A single tryptophan, with apolar side chains around it, marks the site studied here on lignin beta-etherase from Alteromonadales. Enzymes of this family cleave ether bonds in lignin with the help of glutathione. The binder was a 66-residue minibinder.

Target sequence: MIKLYELAGKNNVIFSPYCWRVRLALLHKELDFLSVKTAFTDIQKISDSKFKTVPVIHDGNVNMNDSFKIIEYLEANYPEKPSLFSSNEGRVLSIFIEAWANSLHSDIARMAIADIHSHLQDQDKPYFRRTRESFFGKKLEDVQQENYDTAKESFLSKLSVLEKYLTKTEFIGGASPLYPDFIVFGSLQWLFTTSHTFEINELSSNCKNWFLKISQIYVIQG
Starting binder sequence: DPPLDEAEVAEVLSDPENVDRAMRLLFNGPLDDDAIDELPPDLRRAVRFQLNGDPEARARVASRFL

The predicted pose of the binder on its target:
Amino acid sequence: MIKLYELAGKNNVIFSPYCWRVRLALLHKELDFLSVKTAFTDIQKISDSKFKTVPVIHDGNVNMNDSFKIIEYLEANYPEKPSLFSSNEGRVLSIFIEAWANSLHSDIARMAIADIHSHLQDQDKPYFRRTRESFFGKKLEDVQQENYDTAKESFLSKLSVLEKYLTKTEFIGGASPLYPDFIVFGSLQWLFTTSHTFEINELSSNCKNWFLKISQIYVIQG
Amino acid sequence: DPPLDEAEVAEVLSDPENVDRAMRLLFNGPLDDDAIDELPPDLRRAVRFQLNGDPEARARVASRFL
Repeated sequence: MIKLYELAGKNNVIFSPYCWRVRLALLHKELDFLSVKTAFTDIQKISDSKFKTVPVIHDGNVNMNDSFKIIEYLEANYPEKPSLFSSNEGRVLSIFIEAWANSLHSDIARMAIADIHSHLQDQDKPYFRRTRESFFGKKLEDVQQENYDTAKESFLSKLSVLEKYLTKTEFIGGASPLYPDFIVFGSLQWLFTTSHTFEINELSSNCKNWFLKISQIYVIQG
Repeated sequence: DPPLDEAEVAEVLSDPENVDRAMRLLFNGPLDDDAIDELPPDLRRAVRFQLNGDPEARARVASRFL
């Protein structure tokens, strides 16, 4: 049984973009896993403080973090399961898509950092506020309030590239979702699960439909 | 490590990979000494500036790059 340690807020909300990438990859490969919901302040308890970030997986004697390394491991160790890359070209595409999708994270953080704080477990809230207000030099609410409109404009401008791309293919991976889709989905899921203000109807039509299709396949399957 | 000034921090954070590493730590890890010490040397110094540097300088850097 694979264990996935993933960042979780109160009421077990799963919001981390990097954790969602691995979660979707496990679902896509049809691998059973146990989700171990982890608070920020409990990450050091995983494997005797070996890992400084989530996601972390345990698979038998294999213990590892870093979402892209985890994906490469799953592809190599479960080759009989549905492919995450399909080809070397799919792997290379995923590297490019990761760099692009990660550029959204500054926008998302500035849109939602106070909202993110509100979704944290109680044990994490004072720690997150103290350390991140120190890092940003402002109250979390001020970071969000002062930057929301500019960050949203930047975010939507970057997504216009994906909107155009999706006129030519149903998924980033082609005819079906592959790991590059899960990369971008994870970034958007971070925003949608945490923001009190931004809603899916604010996405352009192709991006919205693409997100809902992936949600239907992997998140709302029932 | 010698402390960086604001201009040196800005140079470090002009590299998108350093921004990405900082964002991963900020939102998927603890921001403690052990985690910071595992960062690449220049980024570790920049993060230390954001935790311990002049408050107005920290806010300017964060507004510009994060």

That tryptophan is the target's W190. In the starting design, binder F27 on helix 2 packed against it and against the target's A109, I113, I116 and F128. Binder L26 and the residues of helices 4 and 5 lay mostly against the target's F135 and F136, while binder R24 formed a salt bridge with the target's D66. Structures and binding effects alike were computed from models, and none has been tested in the laboratory. Each mutant was built on the best design so far and replaced it only if it was predicted to bind better.

### Mutant L31E/Q50M/A59V

In the starting design, L31, in a loop, packed on the target's T131 and F135, and its backbone hydrogen-bonded to Y127. The Q50 side chain bonded to the backbone of F135, and A59 packed on G137. The triple mutant was predicted to impair binding strongly. E31 kept the Y127 bond and gained a salt bridge with the target's R130, but lost its packing. M50 still packed on F135 without the side-chain hydrogen bond, and V59 stayed on G137. Charge in place of an apolar side chain may have contributed, though the three mutations cannot be separated.

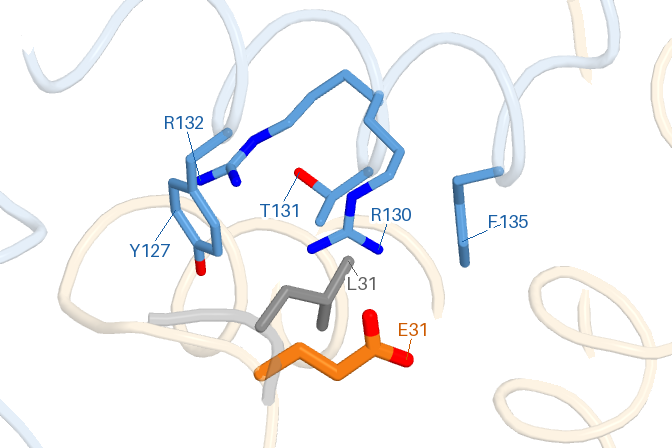
Close-up of L31E, with the old side chain in gray, the new one in orange and the target's Y127, R130, T131, R132 and F135 in blue. These views use one predicted model apiece and draw its polar contacts as dashes; some don't hold up in repeat predictions, and the text doesn't count them.

### Mutant D54E

D54 sat in a binder loop with no steady contact to the target. Its replacement by glutamate was expected to leave affinity essentially unchanged. E54 made no steady contact either, and it carries the same negative charge, which probably explains the small effect.

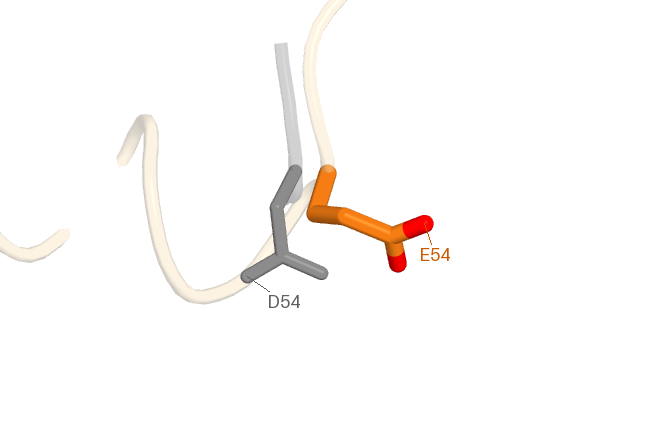
Close-up of D54E, where no target residue is close enough to be drawn.

### Mutant N28L

The side chain of N28, in the loop after helix 2, hydrogen-bonded to the target's S16 and packed on Y18, while its backbone paired with that of V54. This mutation was expected to reduce affinity greatly. L28 packed on S16 and Y18, but both hydrogen-bonding links were gone, and binder R24 exchanged its salt bridge with D66 for a hydrogen bond to Y18. A bulky apolar side chain probably suits this partly polar spot poorly.

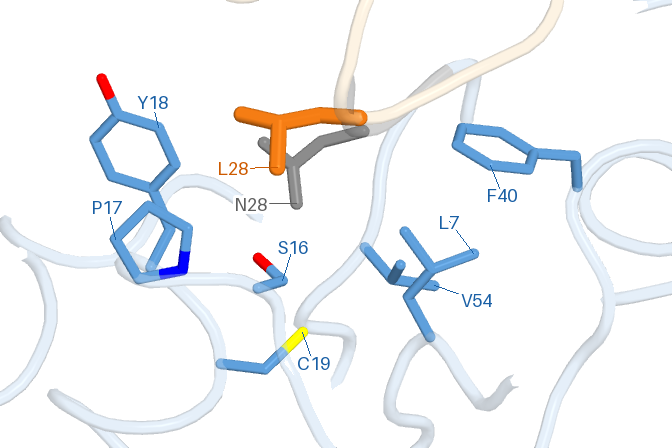
Close-up of N28L, with the target's L7, S16, P17, Y18, C19, F40 and V54.

### Mutant R24E/Q50F/L51M

R24 packed on the target's Y18 and bridged to D66. Q50 bonded through its side chain to the backbone of F135, and L51 packed on F135 with a backbone hydrogen bond to S134. Together, these mutations were predicted to impair binding. E24 still lay on Y18 but could not form a salt bridge with D66, since both are acidic. F50 kept only packing on F135, and M51 only its backbone bond. The lost charge pairing is a plausible contributor, not an isolated cause.

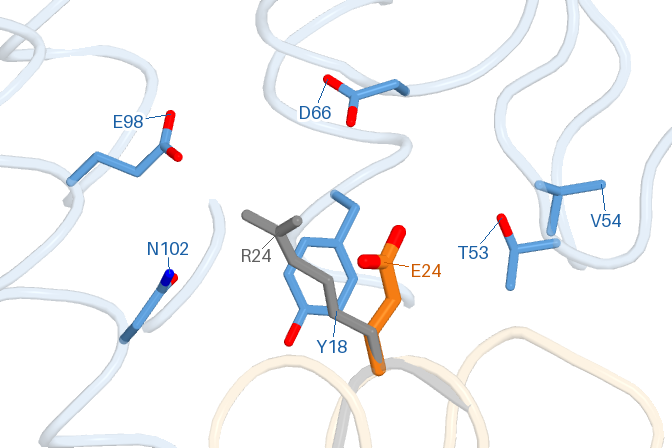
Close-up of R24E, with the target's Y18, T53, V54, D66, E98 and N102.

### Mutant L66R

L66, the last residue of the binder, packed on the target's F135 and F136, and its backbone hydrogen-bonded to R110. Arginine here was predicted to improve binding, and the mutant became the best design so far. R66 made only slight contact with the target's S106 and R110. Nearby, binder F65 now packed on F135, and M23 reached S106. The contacts do not clearly explain the gain, because apolar packing was lost and the new side chain has the same charge as R110.

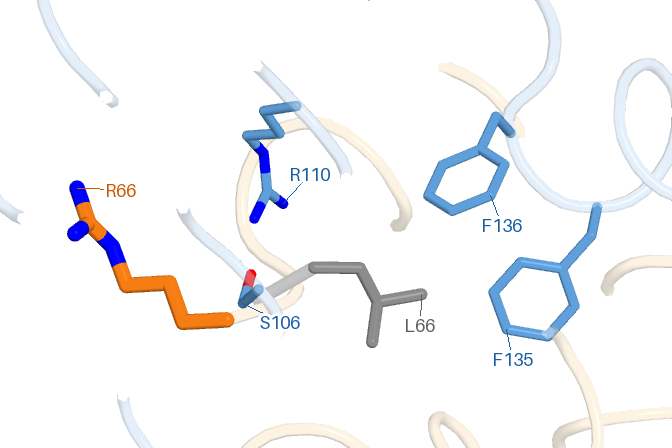
Close-up of L66R, with the target's S106, R110, F135 and F136.

### Mutant A62P

In the design carrying R66, A62 on helix 5 packed on the target's F136, and its backbone hydrogen-bonded to R110. Proline at this position was expected to hurt binding badly. P62 had no steady target contact, and A59 also lost its packing on G137. Proline lacks the backbone hydrogen of other residues and tends to disrupt helices, a likely reason for the loss.

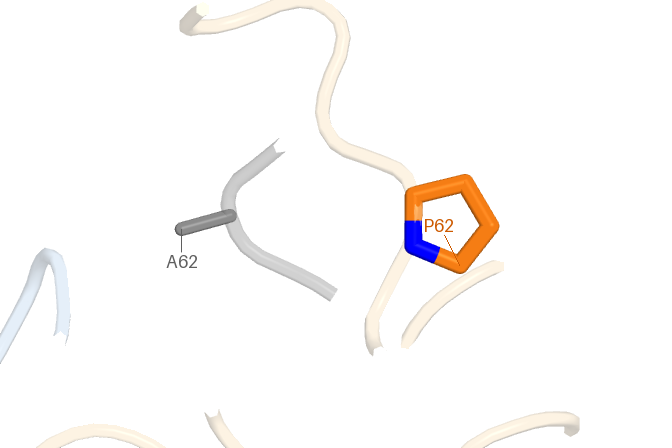
Close-up of A62P, with the old binder laid onto the new pose and no target residue close enough to be drawn.

### Mutant M23F/N28D/L51M

M23 packed on the target's H105 and S106. N28 bonded to S16 and paired with V54, and L51 now contributed only a backbone bond to S134. The combination was predicted to impair binding severely. Yet F23 kept both neighbors, D28 kept its hydrogen bonds, and M51 added packing on T131 and F135. The one listed loss was the backbone bond from binder L31 to Y127. These contacts do not account for so large a drop, and no single mutation can be blamed.

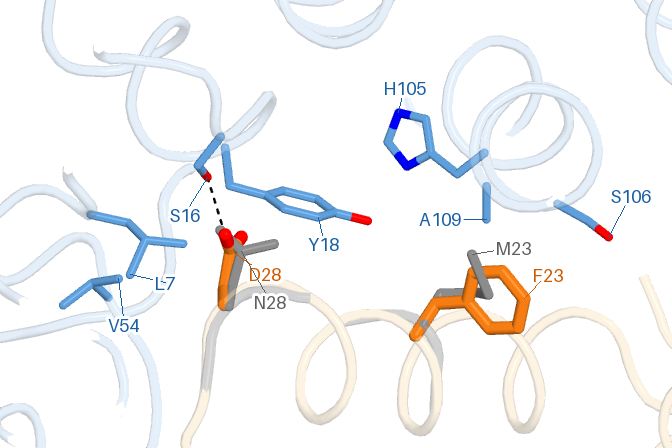
Close-up of M23F and N28D, with the target's L7, S16, Y18, V54, H105, S106 and A109.

### Mutant L25A/L31M/L51I

L25 on helix 2 made slight contact with the target's R132. L31 packed on T131 and bonded to Y127 through its backbone, as L51 did to S134. With all three replaced, affinity was expected to fall sharply. The whole binder shifted on the target. A25 lost its contact, M31 kept only the backbone bond, and I51 gained packing on T131. Elsewhere, F27 left I116, and the hydrogen bond from D20 to N102 disappeared. Less apolar contact may have contributed, but the shift blurs the share of each mutation.

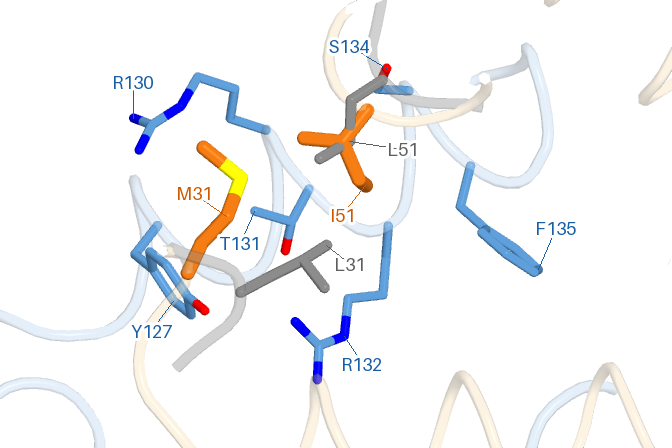
Close-up of L31M and L51I, with the target's Y127, R130, T131, R132, S134 and F135.

### Mutant N28S/L51M/F65I

N28 was again bonded to the target's S16 and paired with V54, L51 held S134 through its backbone, and F65 packed on F135 with a backbone bond to R110. The triple mutant was expected to enhance affinity, and it was carried forward as the best design so far. S28 gave up the bond to S16 but kept Y18 and the pairing with V54. M51 packed on T131 and F135, and I65 kept both contacts of F65. Serine is small and polar, which may suit the loop, but the gain belongs to the set.

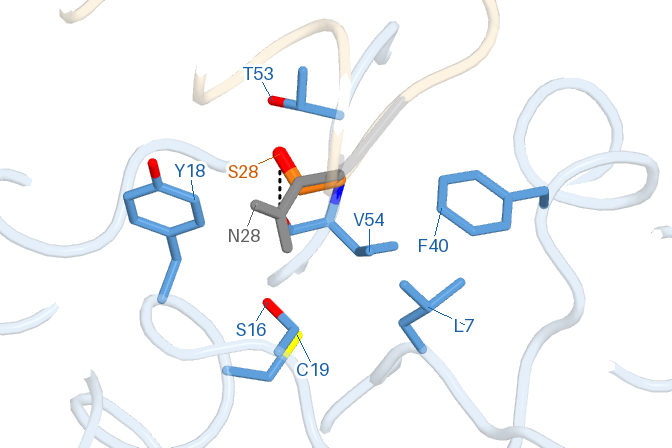
Close-up of N28S, with the target's L7, S16, Y18, C19, F40, T53 and V54.

### Mutant D5T

D5 lay in a binder loop, without steady contact to the target. Threonine was predicted to neither improve nor impair binding noticeably. T5 touched nothing steadily either. Small changes appeared elsewhere, including a new backbone bond from binder P30 to Y127, but with no evident net effect.

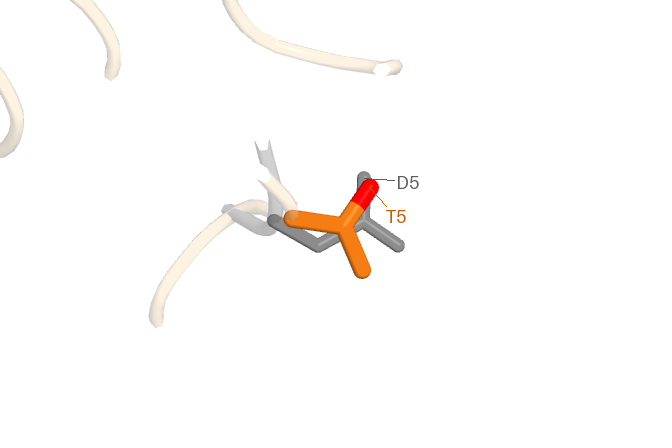
Close-up of D5T, where no target residue is close enough to be drawn.

### Mutant E56A

E56, on helix 5, also had no steady contact with the target. Its mutation to alanine was expected to make little difference to affinity. A56 remained out of contact, so the lost charge probably mattered little at the interface.

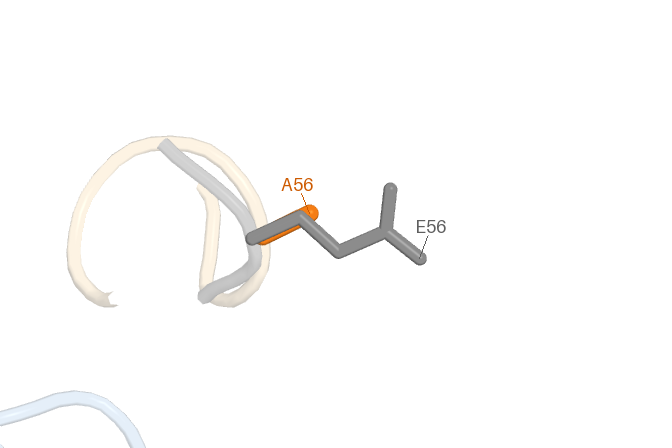
Close-up of E56A, where no target residue is close enough to be drawn.

### Mutant D20Q/L25N/D34E

D20 packed on the target's N102. L25 lightly touched K52, T53 and R132, and D34 lightly touched K52. Changing all three was predicted to impair binding severely. The model no longer placed the binder reliably, so no new contacts can be described for Q20, N25 or E34. The cause cannot be assigned from the contacts.

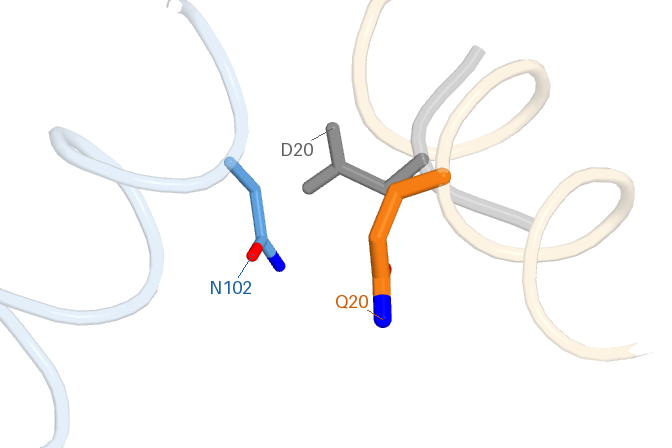
Close-up of D20Q, with the mutant laid onto the earlier design's pose and the target's N102 shown.

### Mutant L25F/P30A/L31A

L25 made its light contacts with K52, T53 and R132, P30 packed on the target's I43, and L31 packed on T131 with a backbone bond to Y127. This combination was expected to hurt binding greatly. F25 touched only R132, and lightly. A30 gained backbone bonds to K52 and Y127 but left I43, while A31 made only slight contacts. R24 switched its salt bridge from D66 to E98, and F27 lost I113. Smaller side chains at 30 and 31 probably weakened the apolar contact, though L25F confounds the reading.

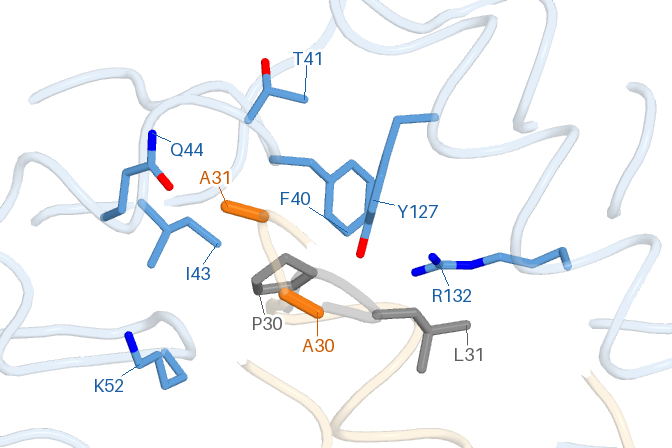
Close-up of P30A and L31A, with the target's F40, T41, I43, Q44, K52, Y127 and R132.

### Mutant A62M

A62 still packed on the target's F136 and held R110 through its backbone. Methionine was predicted to cause a large loss of binding. M62 packed on both F135 and F136, but the bond to R110 was lost, as were the packing of A59 on K138 and of I65 on F135. The longer side chain probably crowded this close-packed stretch.

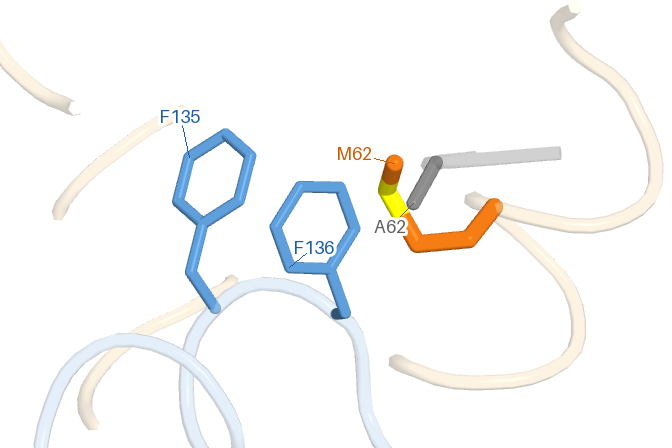
Close-up of A62M, with the target's F135 and F136.

### Mutant L26W/L31V/R58H

L26 packed on the target's R132, F135 and F136, with a backbone bond to R132. L31 packed on T131, and the R58 side chain bonded to the backbone of S134. The triple mutant was expected to reduce affinity drastically. Its binding position could not be modeled reliably, leaving the contacts of W26, V31 and H58 unknown. Tryptophan's bulk may have been hard to fit, but the mutations were not separated.

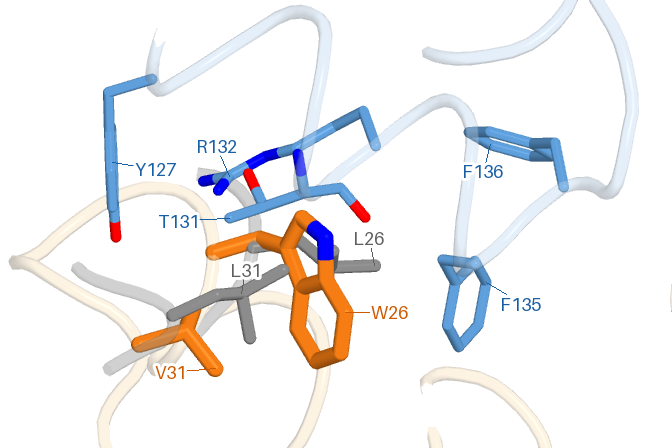
Close-up of L26W and L31V, with the target's Y127, T131, R132, F135 and F136.

### Mutant D54E in the later design

D54 was mutated again, now alongside S28, M51, I65 and R66, and it still had no steady target contact. Affinity was once more expected to stay about the same. E54 kept the charge and remained out of contact, consistent with the earlier result.

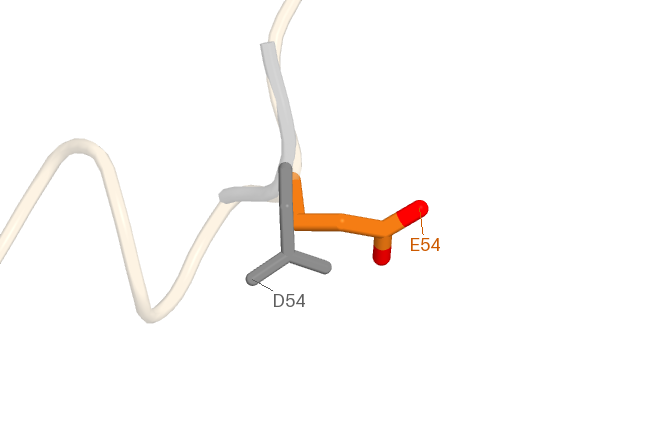
Close-up of D54E in the later design, where no target residue is close enough to be drawn.

### The final design and its lessons

The best design overall was the one carrying N28S, L51M, F65I and L66R, and it was predicted to bind better than the starting design.

Final binder sequence: DPPLDEAEVAEVLSDPENVDRAMRLLFSGPLDDDAIDELPPDLRRAVRFQMNGDPEARARVASRIR

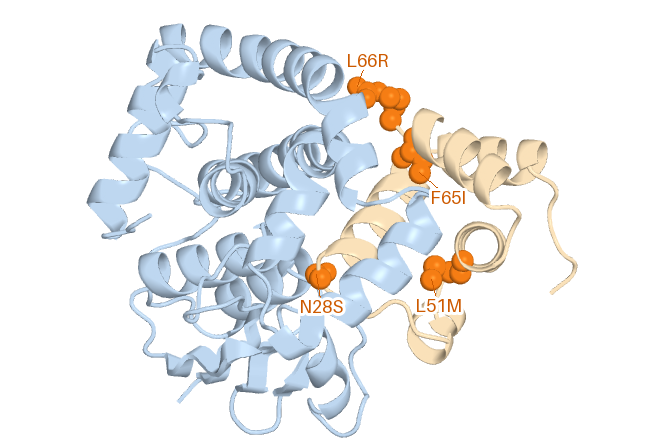
The whole final complex, with the target in pale blue, the binder in pale orange and the side chains that differ from the start as orange spheres.

This target appears to want an apolar core from its binder. F27 fills the pocket around W190, and L26 covers F135 and F136; F27 was never mutated, so its importance is inferred from contacts alone. The predictions favor keeping leucine at 31, since glutamate, methionine, alanine and valine there all appeared in much weaker mutants, though always with other mutations.

Position 62 gave the clearest lesson: alanine is favored, and proline and methionine were each predicted to be very harmful on their own. At 28, a small polar residue that preserves the backbone pairing with V54 looks suitable, and leucine alone is best avoided. Serine was accepted within a better set, while aspartate appeared only in a poor one.

A basic residue at 24 can pair with D66, and a polar side chain at 50 can reach the backbone of F135, but replacements at both were tested only in combinations. Methionine at 51 appeared in both better and worse mutants, so it is compatible with good predicted binding but not proven helpful. Arginine at 66 was favored for reasons the contacts leave open. Positions 5, 54 and 56, away from the target, tolerated the changes tried and offer little leverage on predicted affinity.